# Reading a nanobody interface on a NIL domain

The surface covered by this nanobody (VHH) is one face of a helix, the loop that follows it and part of a neighbouring strand. It belongs to a NIL domain-containing protein from Cyanophyceae. All structures and binding outcomes described here come from computation, and none from experiment.

Target sequence: MSSDTATTELRIRLCIPEPRRNEPIIYTLITEYQLQVNIAAATMGANGIGEGWFDLSLAGPSERIEEAIAYLRTNGLEVWTESEPTDW

Starting nanobody: QVQLVESGGGLVQPGGRLRLSCAASGFTSSPYLMQWYRQSPGTERELVAAIIIGNGKTDYGDSVKGRFTISRDNAKTTVYLEMNSLKPEDTATYYCSALHNLRFYWGRGTQVTVSS

The predicted pose of the binder on its target:
């Protein structure tokens, strides 16, 4: 309870492979992780062939955002923040 | 300064075993999530394994499930990748990654080559 009072926003890019497109992934981010999710952009292949790329804005407590990212990564989904991490 | 350092790569025969290590240093607190990725020439990076540092929950890429195990040491932010039943298709540069304060950090990679 004590660690989720601060609210922040993080932009991510999420790849949903063709076999997984019927899974309620964005719904899970909203309902299980209690995040506000905005879809800023989406790119899908013609007739739904191939992977879909989604630019999402996640808003909520930082701990919830990290939990959501871990959910995506531990469920085999490709997640990227703004750019490749070249800032180390 | 933040650093992720991989070690333990090398040349091994098919069916062999290797253990990779990733030492994290310079973080103000433990990273939330640590991962192993791999990349072969001409391909995109592929998720191999992930672990949530706080609770030890893990996940694996489909191609390595049942053969590879990710774990962490109890004291610090070191993660391991135990690789068993290695195949030529596991040949790749293996990279460690960490999520900390909403940022992803990457190591320089360690080479694993599976060949007779």
């Amino acid at each position: 309870m004590s660690s989720d009072t601060a609210t922040t926003e993080l932009r991510i890019r999420l790849c949903i492979p063709e076999p997984r497109r019927n899974e309620p992934i964005i719904y899970t981010l909203i309902t299980e992780y209690q995040l506000q999710v905005n879809i800023a952009a989406a790119t899908m292949g013609a007739n739904g062939i191939g992977e879909g790329w989604f630019d999402l804005s996640l808003a909520g407590p930082s701990e919830r955002i990290e939990e959501a990212i871990a959910y995506l990564r531990t469920n085999g989904l490709e997640v990227w923040t703004e750019s490749e991490p070249t800032d180390w | 300064q933040v650093q992720l350092v991989e070690s333990g790569g090398g040349l091994v025969q098919p069916g062999g075993r290797l253990r990779l290590s990733c030492a994290a240093s310079g973080f103000t607190s433990s990273p939330y999530l640590m991962q192993w990725y791999r990349q072969s020439p001409g391909t995109e990076r592929e998720l191999v394994a992930a672990i949530i540092i706080g609770n030890g929950k893990t996940d694996y890429g489909d191609s390595v499930k049942g053969r590879f195990t990710i774990s962490r040491d109890n004291a610090k932010t070191t993660v391991y990748l135990e690789m068993n039943s290695l195949k030529p298709e596991d040949t790749a540069t293996y990279y460690c990654s960490a999520l900390h304060n909403l940022r992803f950090y990457w190591g320089r990679g360690t080479q694993v080559t599976v060949s007779s």

Residues are numbered sequentially along each chain, without an antibody numbering scheme. The target helix presents acidic Glu63, Glu66 and Glu67, nonpolar Ile65, Ile69 and Ala70, and then Arg73 and Thr74. In the starting model, the binder's CDR1 lies over the middle of this helix, CDR2 reaches its far end, and CDR3 runs alongside it toward the strand residue Leu10.

Each design is compared with the working design, the best one found up to that point. Replacements always refer to the binder.

## 1. D59L

D59L is predicted to impair binding. In CDR2, Asp59 rests against the target's Thr74 and hydrogen-bonds to the backbone of Asn75, just past the helix. Leucine is similar in size but its side chain cannot make that bond, which may be why the variant has no reliably modelled position on the target. Asp59 stays.

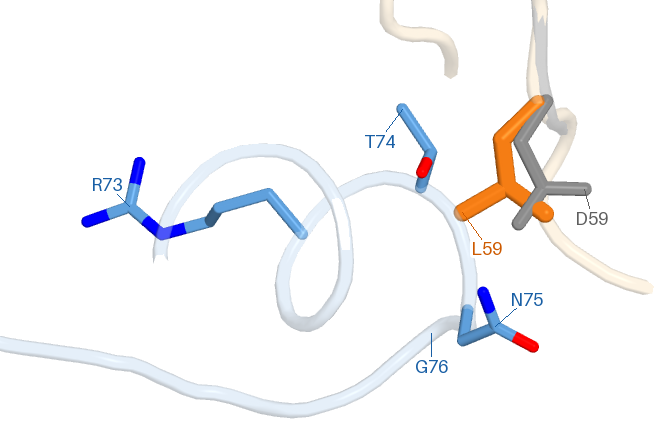
D59L is overlaid on the earlier pose near target Thr74 and Asn75, with the old side chain gray, the new one orange and target residues blue. In every panel, a dashed line is a polar contact in that particular model; the text counts only contacts that most of the models share.

## 2. F104E

F104E is predicted to be beneficial. Phe104, in CDR3, lies against the target's Ile69, Arg73 and Thr81. Glutamate gives up that aromatic packing and forms a salt bridge with Arg73. Pairing with the arginine's charge appears to be worth more here than covering it with a ring. Glu104 enters the working design.

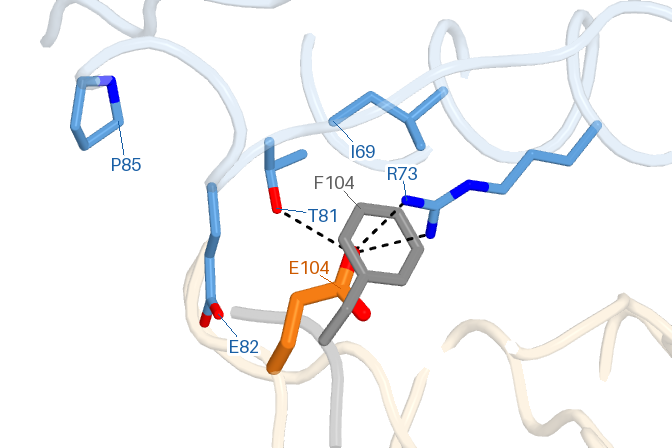
F104E is shown with target Ile69, Arg73 and Thr81.

## 3. I52F + N101K

Together, I52F and N101K are predicted to diminish binding sharply. Ile52 in CDR2 touches the target's Ala70 and Thr74, while Asn101 in CDR3 hydrogen-bonds to Glu66 through its backbone. After the change, the model cannot place the binder with confidence. A rigid ring may crowd the helix, or lysine may disturb CDR3, but the two effects cannot be separated. Neither replacement is kept.

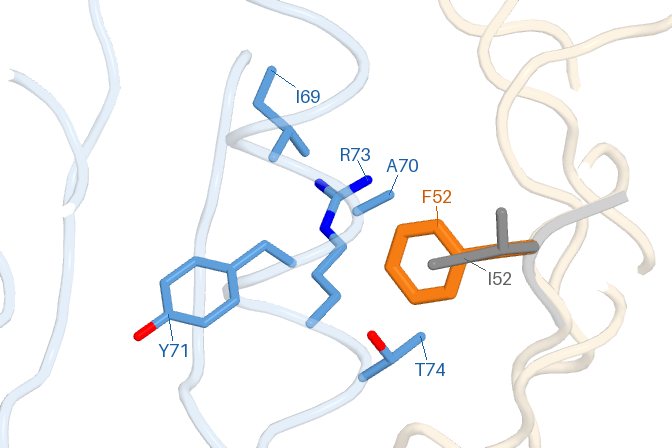
I52F is superimposed on the earlier pose beside target Ala70, Arg73 and Thr74.

## 4. A50S + L102Y

The design with A50S and L102Y is far inferior by the score. Ala50 in CDR2 only grazes the target's Thr74. Leu102 in CDR3 nestles among Thr8, Ser62, Ile65 and Glu66, and its backbone hydrogen-bonds to Glu66. No dependable binding mode emerges for the variant. Tyrosine could be too long for the leucine's niche, although serine's added polarity may also contribute. Both are discarded.

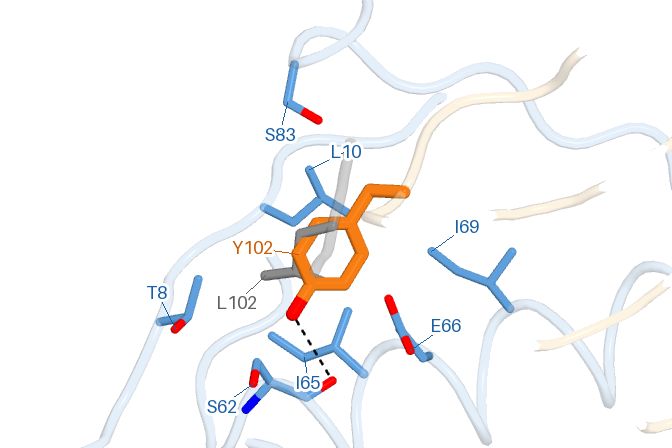
L102Y is shown among target Thr8, Leu10, Ser62, Ile65 and Glu66.

## 5. Y32K

Y32K is predicted to boost binding. Tyr32 in CDR1 spreads over the target's Glu66, Glu67 and Ala70. Lysine loses the Ala70 contact but still lies along both glutamates, and it adds a salt bridge with Glu67. A flexible, positive side chain seems a better match for this acidic stretch than a neutral ring. Lys32 joins Glu104 in the working design.

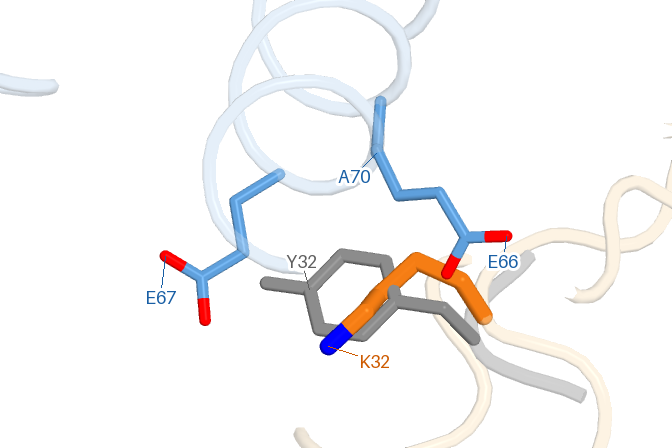
Y32K is shown next to target Glu66, Glu67 and Ala70.

## 6. N101G

N101G is predicted to be neutral. The hydrogen bond from binder residue 101 to the target's Glu66 uses the main chain, and glycine makes it just as asparagine does. The asparagine side chain therefore looks dispensable, though tolerance of glycine does not imply tolerance of something large, such as the lysine in design 3. With nothing gained, Asn101 remains.

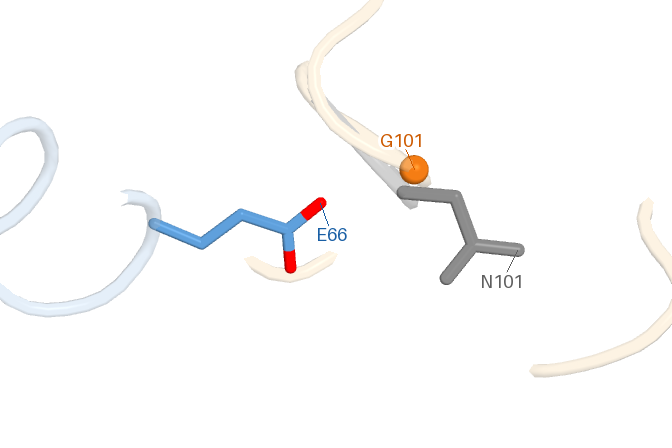
N101G is shown beside target Glu66.

## 7. K32F + E104F

Combining K32F with E104F is predicted to be strongly deleterious. Lys32 forms a salt bridge with the target's Glu67, while Glu104 forms one with Arg73 and also hydrogen-bonds to Thr81. Phenylalanine can supply none of these interactions, and the modelled placement becomes uncertain. The result agrees with designs 2 and 5, although it does not reveal how much each loss costs. The charged residues stay.

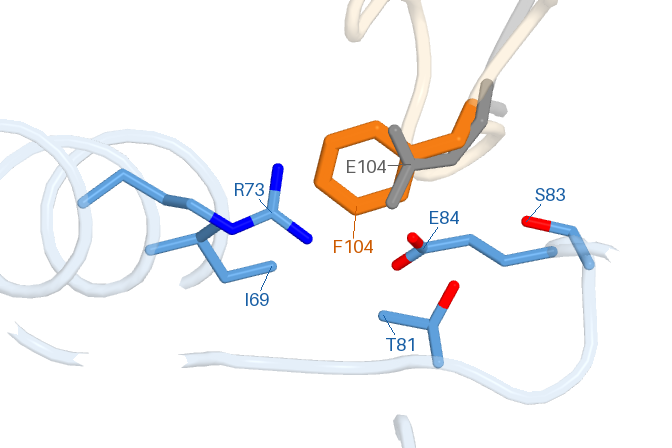
E104F is shown with target Ile69, Arg73 and Thr81.

## 8. L33G + R103E

L33G with R103E is predicted to improve binding greatly. Leu33 in CDR1 presses against the target's Ala70 and Arg73, whereas glycine just brushes Ala70. Residue 103 in CDR3 makes no consistent target contact as either arginine or glutamate.

Contacts also shift elsewhere. The binder's Lys32 now reaches Glu63, Gln35 settles against Arg73, and framework Tyr37 meets Trp80, while Lys57 stops packing against Thr74. One interpretation is that removing the leucine lets the binder seat itself better on the helix, but this design alone cannot assign the credit. Both replacements are carried forward.

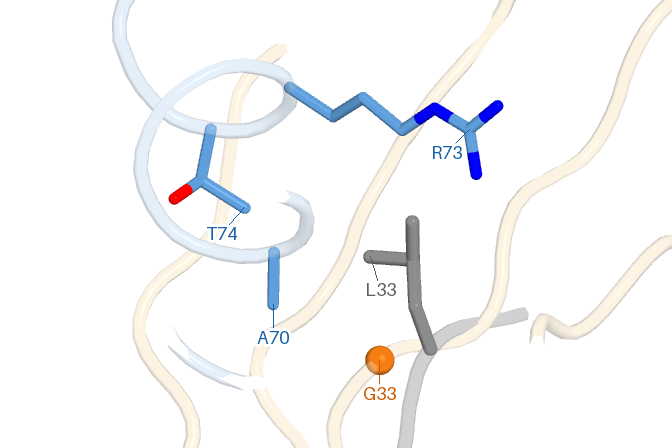
L33G is shown facing target Ala70, Arg73 and Thr74.

## 9. I51V

Predicted binding is essentially unchanged by I51V. Ile51 in CDR2 has only a glancing contact with the target's Thr74, and so does valine. Both side chains are branched and hydrophobic, so shortening one at the margin of the interface plausibly matters little. The working design keeps Ile51.

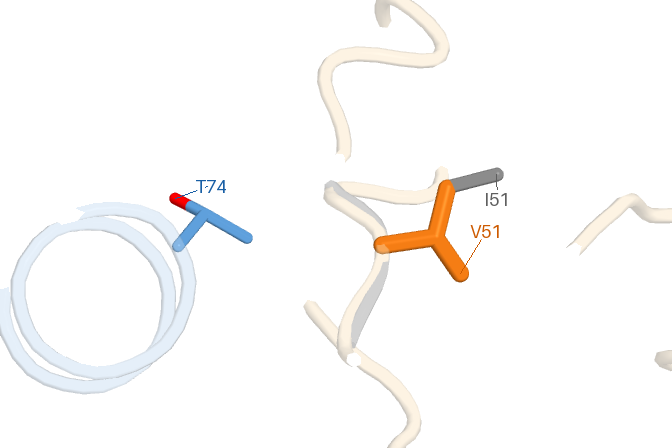
I51V is shown near target Thr74.

## 10. T58A

T58A is level with the working design by the score. Thr58 in CDR2 skims the target's Thr74, and alanine has no persistent contact at all. So faint an interaction apparently contributes little, even though the neighbouring Asp59 is sensitive to replacement. Thr58 is retained.

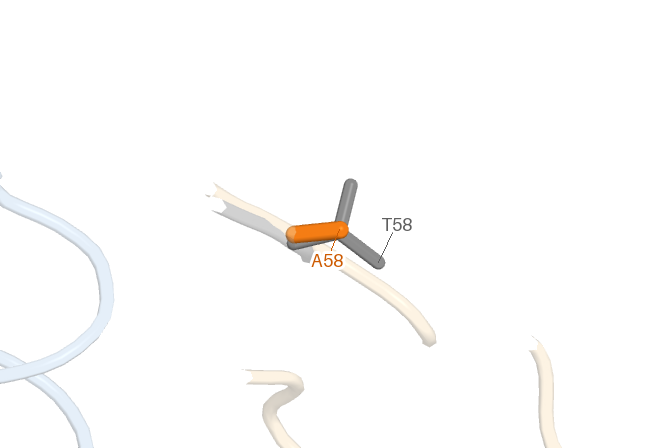
T58A is shown with no target residue close enough to be drawn.

## 11. L99W

L99W is predicted to impair binding severely. Leu99 in CDR3 fits against the target's Glu66 and Ile69, near the centre of the interface. With tryptophan, the model finds no trustworthy arrangement of the complex. The new side chain is also hydrophobic, so the likely problem is its size and shape. Leu99 stays.

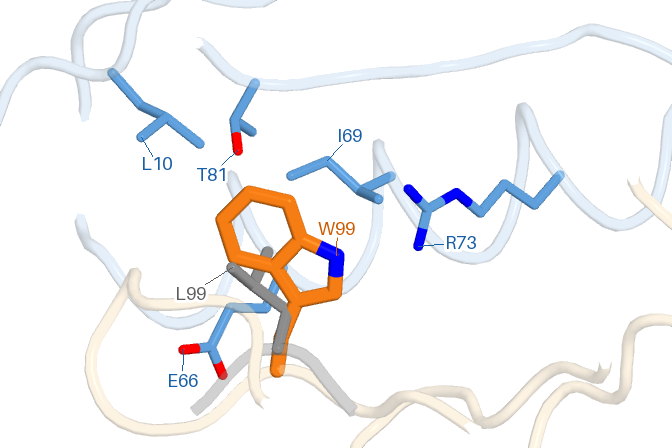
L99W is shown with target Leu10, Glu66, Ile69 and Arg73.

## 12. L99R

A large drop in predicted binding follows L99R. Arginine might in principle pair with the target's Glu66, but it would also bring a charge against nonpolar Ile69 and toward positive Arg73. Leucine's contacts give way to an uncertain placement. Together with design 11, this suggests a site that needs a compact, nonpolar side chain. The replacement is rejected.

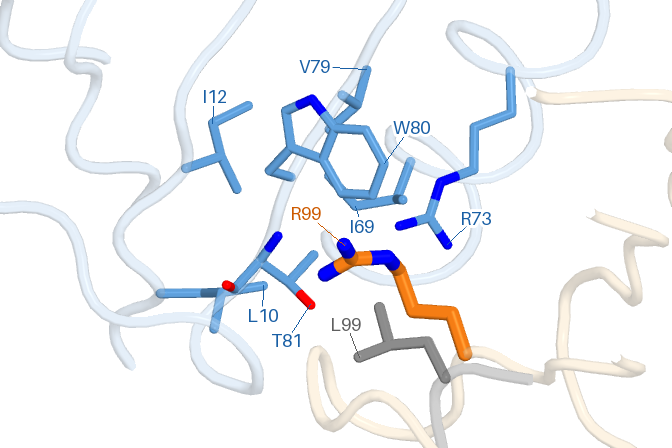
L99R is overlaid on the earlier pose near target Leu10, Ile69, Arg73 and Thr81.

## 13. K57N

K57N is predicted to have a neutral effect. Lys57 in CDR2 hydrogen-bonds to the backbone of the target's Thr74, and the shorter asparagine merely brushes that residue. The lost bond has no evident cost, perhaps because water can satisfy the same groups at the rim of an interface. Lys57 remains in the working design.

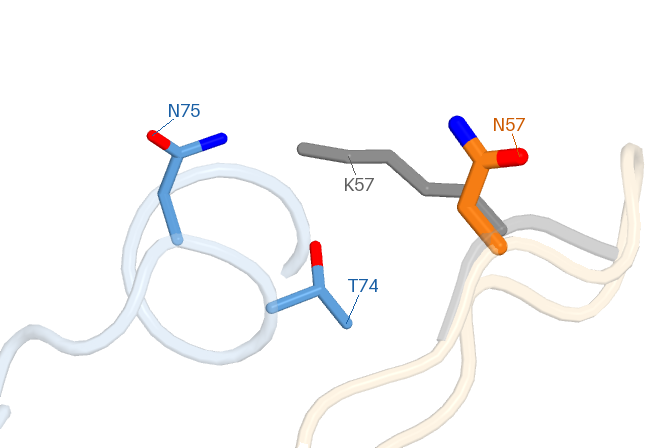
K57N is shown beside target Thr74 and Asn75.

## 14. K57N + E103R

K57N plus E103R is neither superior nor inferior by the score. Asn57 again trades the hydrogen bond to the target's Thr74 for a light touch, and residue 103 has no steady partner with either charge. Since K57N alone is neutral, restoring Arg103 appears neutral too. By inference, the large gain in design 8 comes mainly from L33G. The working design is unchanged.

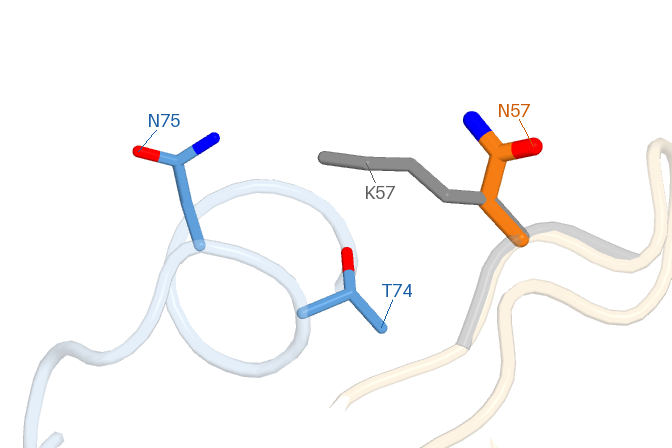
The K57N replacement of this pair is shown with target Thr74 and Asn75.

## 15. G33E + A50M

G33E and A50M together are predicted to be highly deleterious. Gly33 lies lightly against the target's Ala70, and Ala50 now contacts Arg73. Both replacements add bulk facing the helix, and the binder can no longer be positioned reliably. Crowding may outweigh any attraction between the new glutamate and Arg73, though either replacement could be responsible. The small residues stay.

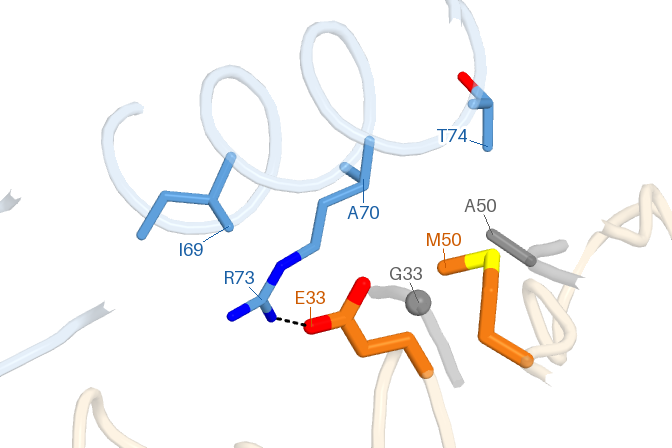
G33E and A50M are shown with target Ile69, Ala70, Arg73 and Thr74.

## 16. Q35W + L99W

With Q35W and L99W, the design is markedly inferior by the score. Gln35 in CDR1 rests on the target's Arg73, and Leu99 on Glu66 and Ile69. The double tryptophan variant yields no convincing complex. L99W alone already causes a large predicted loss, so this shows only that Q35W does not rescue it. Neither is adopted.

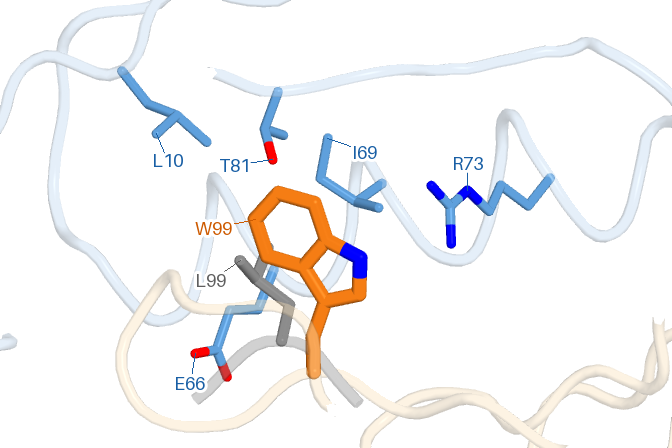
The L99W replacement of this pair is shown with target Glu66, Ile69 and Arg73.

## What the target wants from a binder

The best design overall is design 8, which carries Y32K, L33G, R103E and F104E. It is far superior to the starting nanobody by the score, and its interface is predicted with confidence.

Final nanobody: QVQLVESGGGLVQPGGRLRLSCAASGFTSSPKGMQWYRQSPGTERELVAAIIIGNGKTDYGDSVKGRFTISRDNAKTTVYLEMNSLKPEDTATYYCSALHNLEEYWGRGTQVTVSS

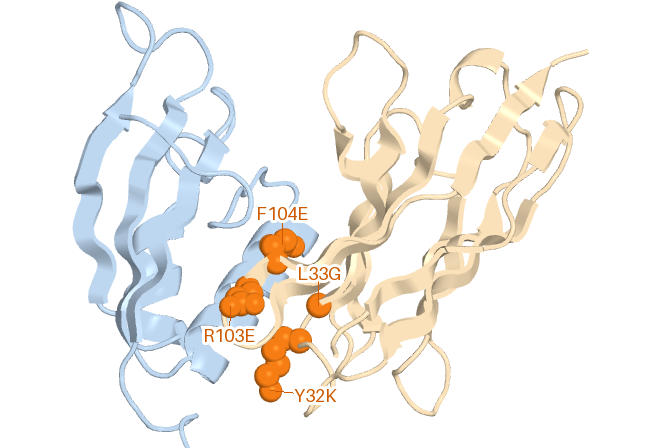
The final complex is shown with the target pale blue, the binder pale orange and the side chains that differ from the start as orange spheres.

The predictions favor charges that complement each part of the helix. A positive residue at binder position 32 pairs with the target's Glu63 and Glu67. A negative one at 104 pairs with Arg73 and hydrogen-bonds to Thr81. At the end of the helix, they favor aspartate over leucine at 59, which in the final model bonds to the backbone of Gly76.

Between these polar anchors, they favor a close fit without excess bulk. Leu99 covers the target's Glu66 and Ile69, Leu102 meets Leu10 and Ile65, and the backbone at 101 and 102 holds Glu66. Glycine at 33 appears to leave useful room. Gln35, Ala50 and Ile52 line the helix and Tyr37 meets Trp80, although none of these is tested alone. Positions 51, 57, 58, 101 and 103 tolerate the side chains tried in the neutral designs.

The predictions argue against tryptophan or arginine at 99 and against exchanging the charges at 32 and 104 for aromatic rings. On the weaker evidence of paired replacements, larger side chains at 33, 50, 52 and 102 are also best avoided.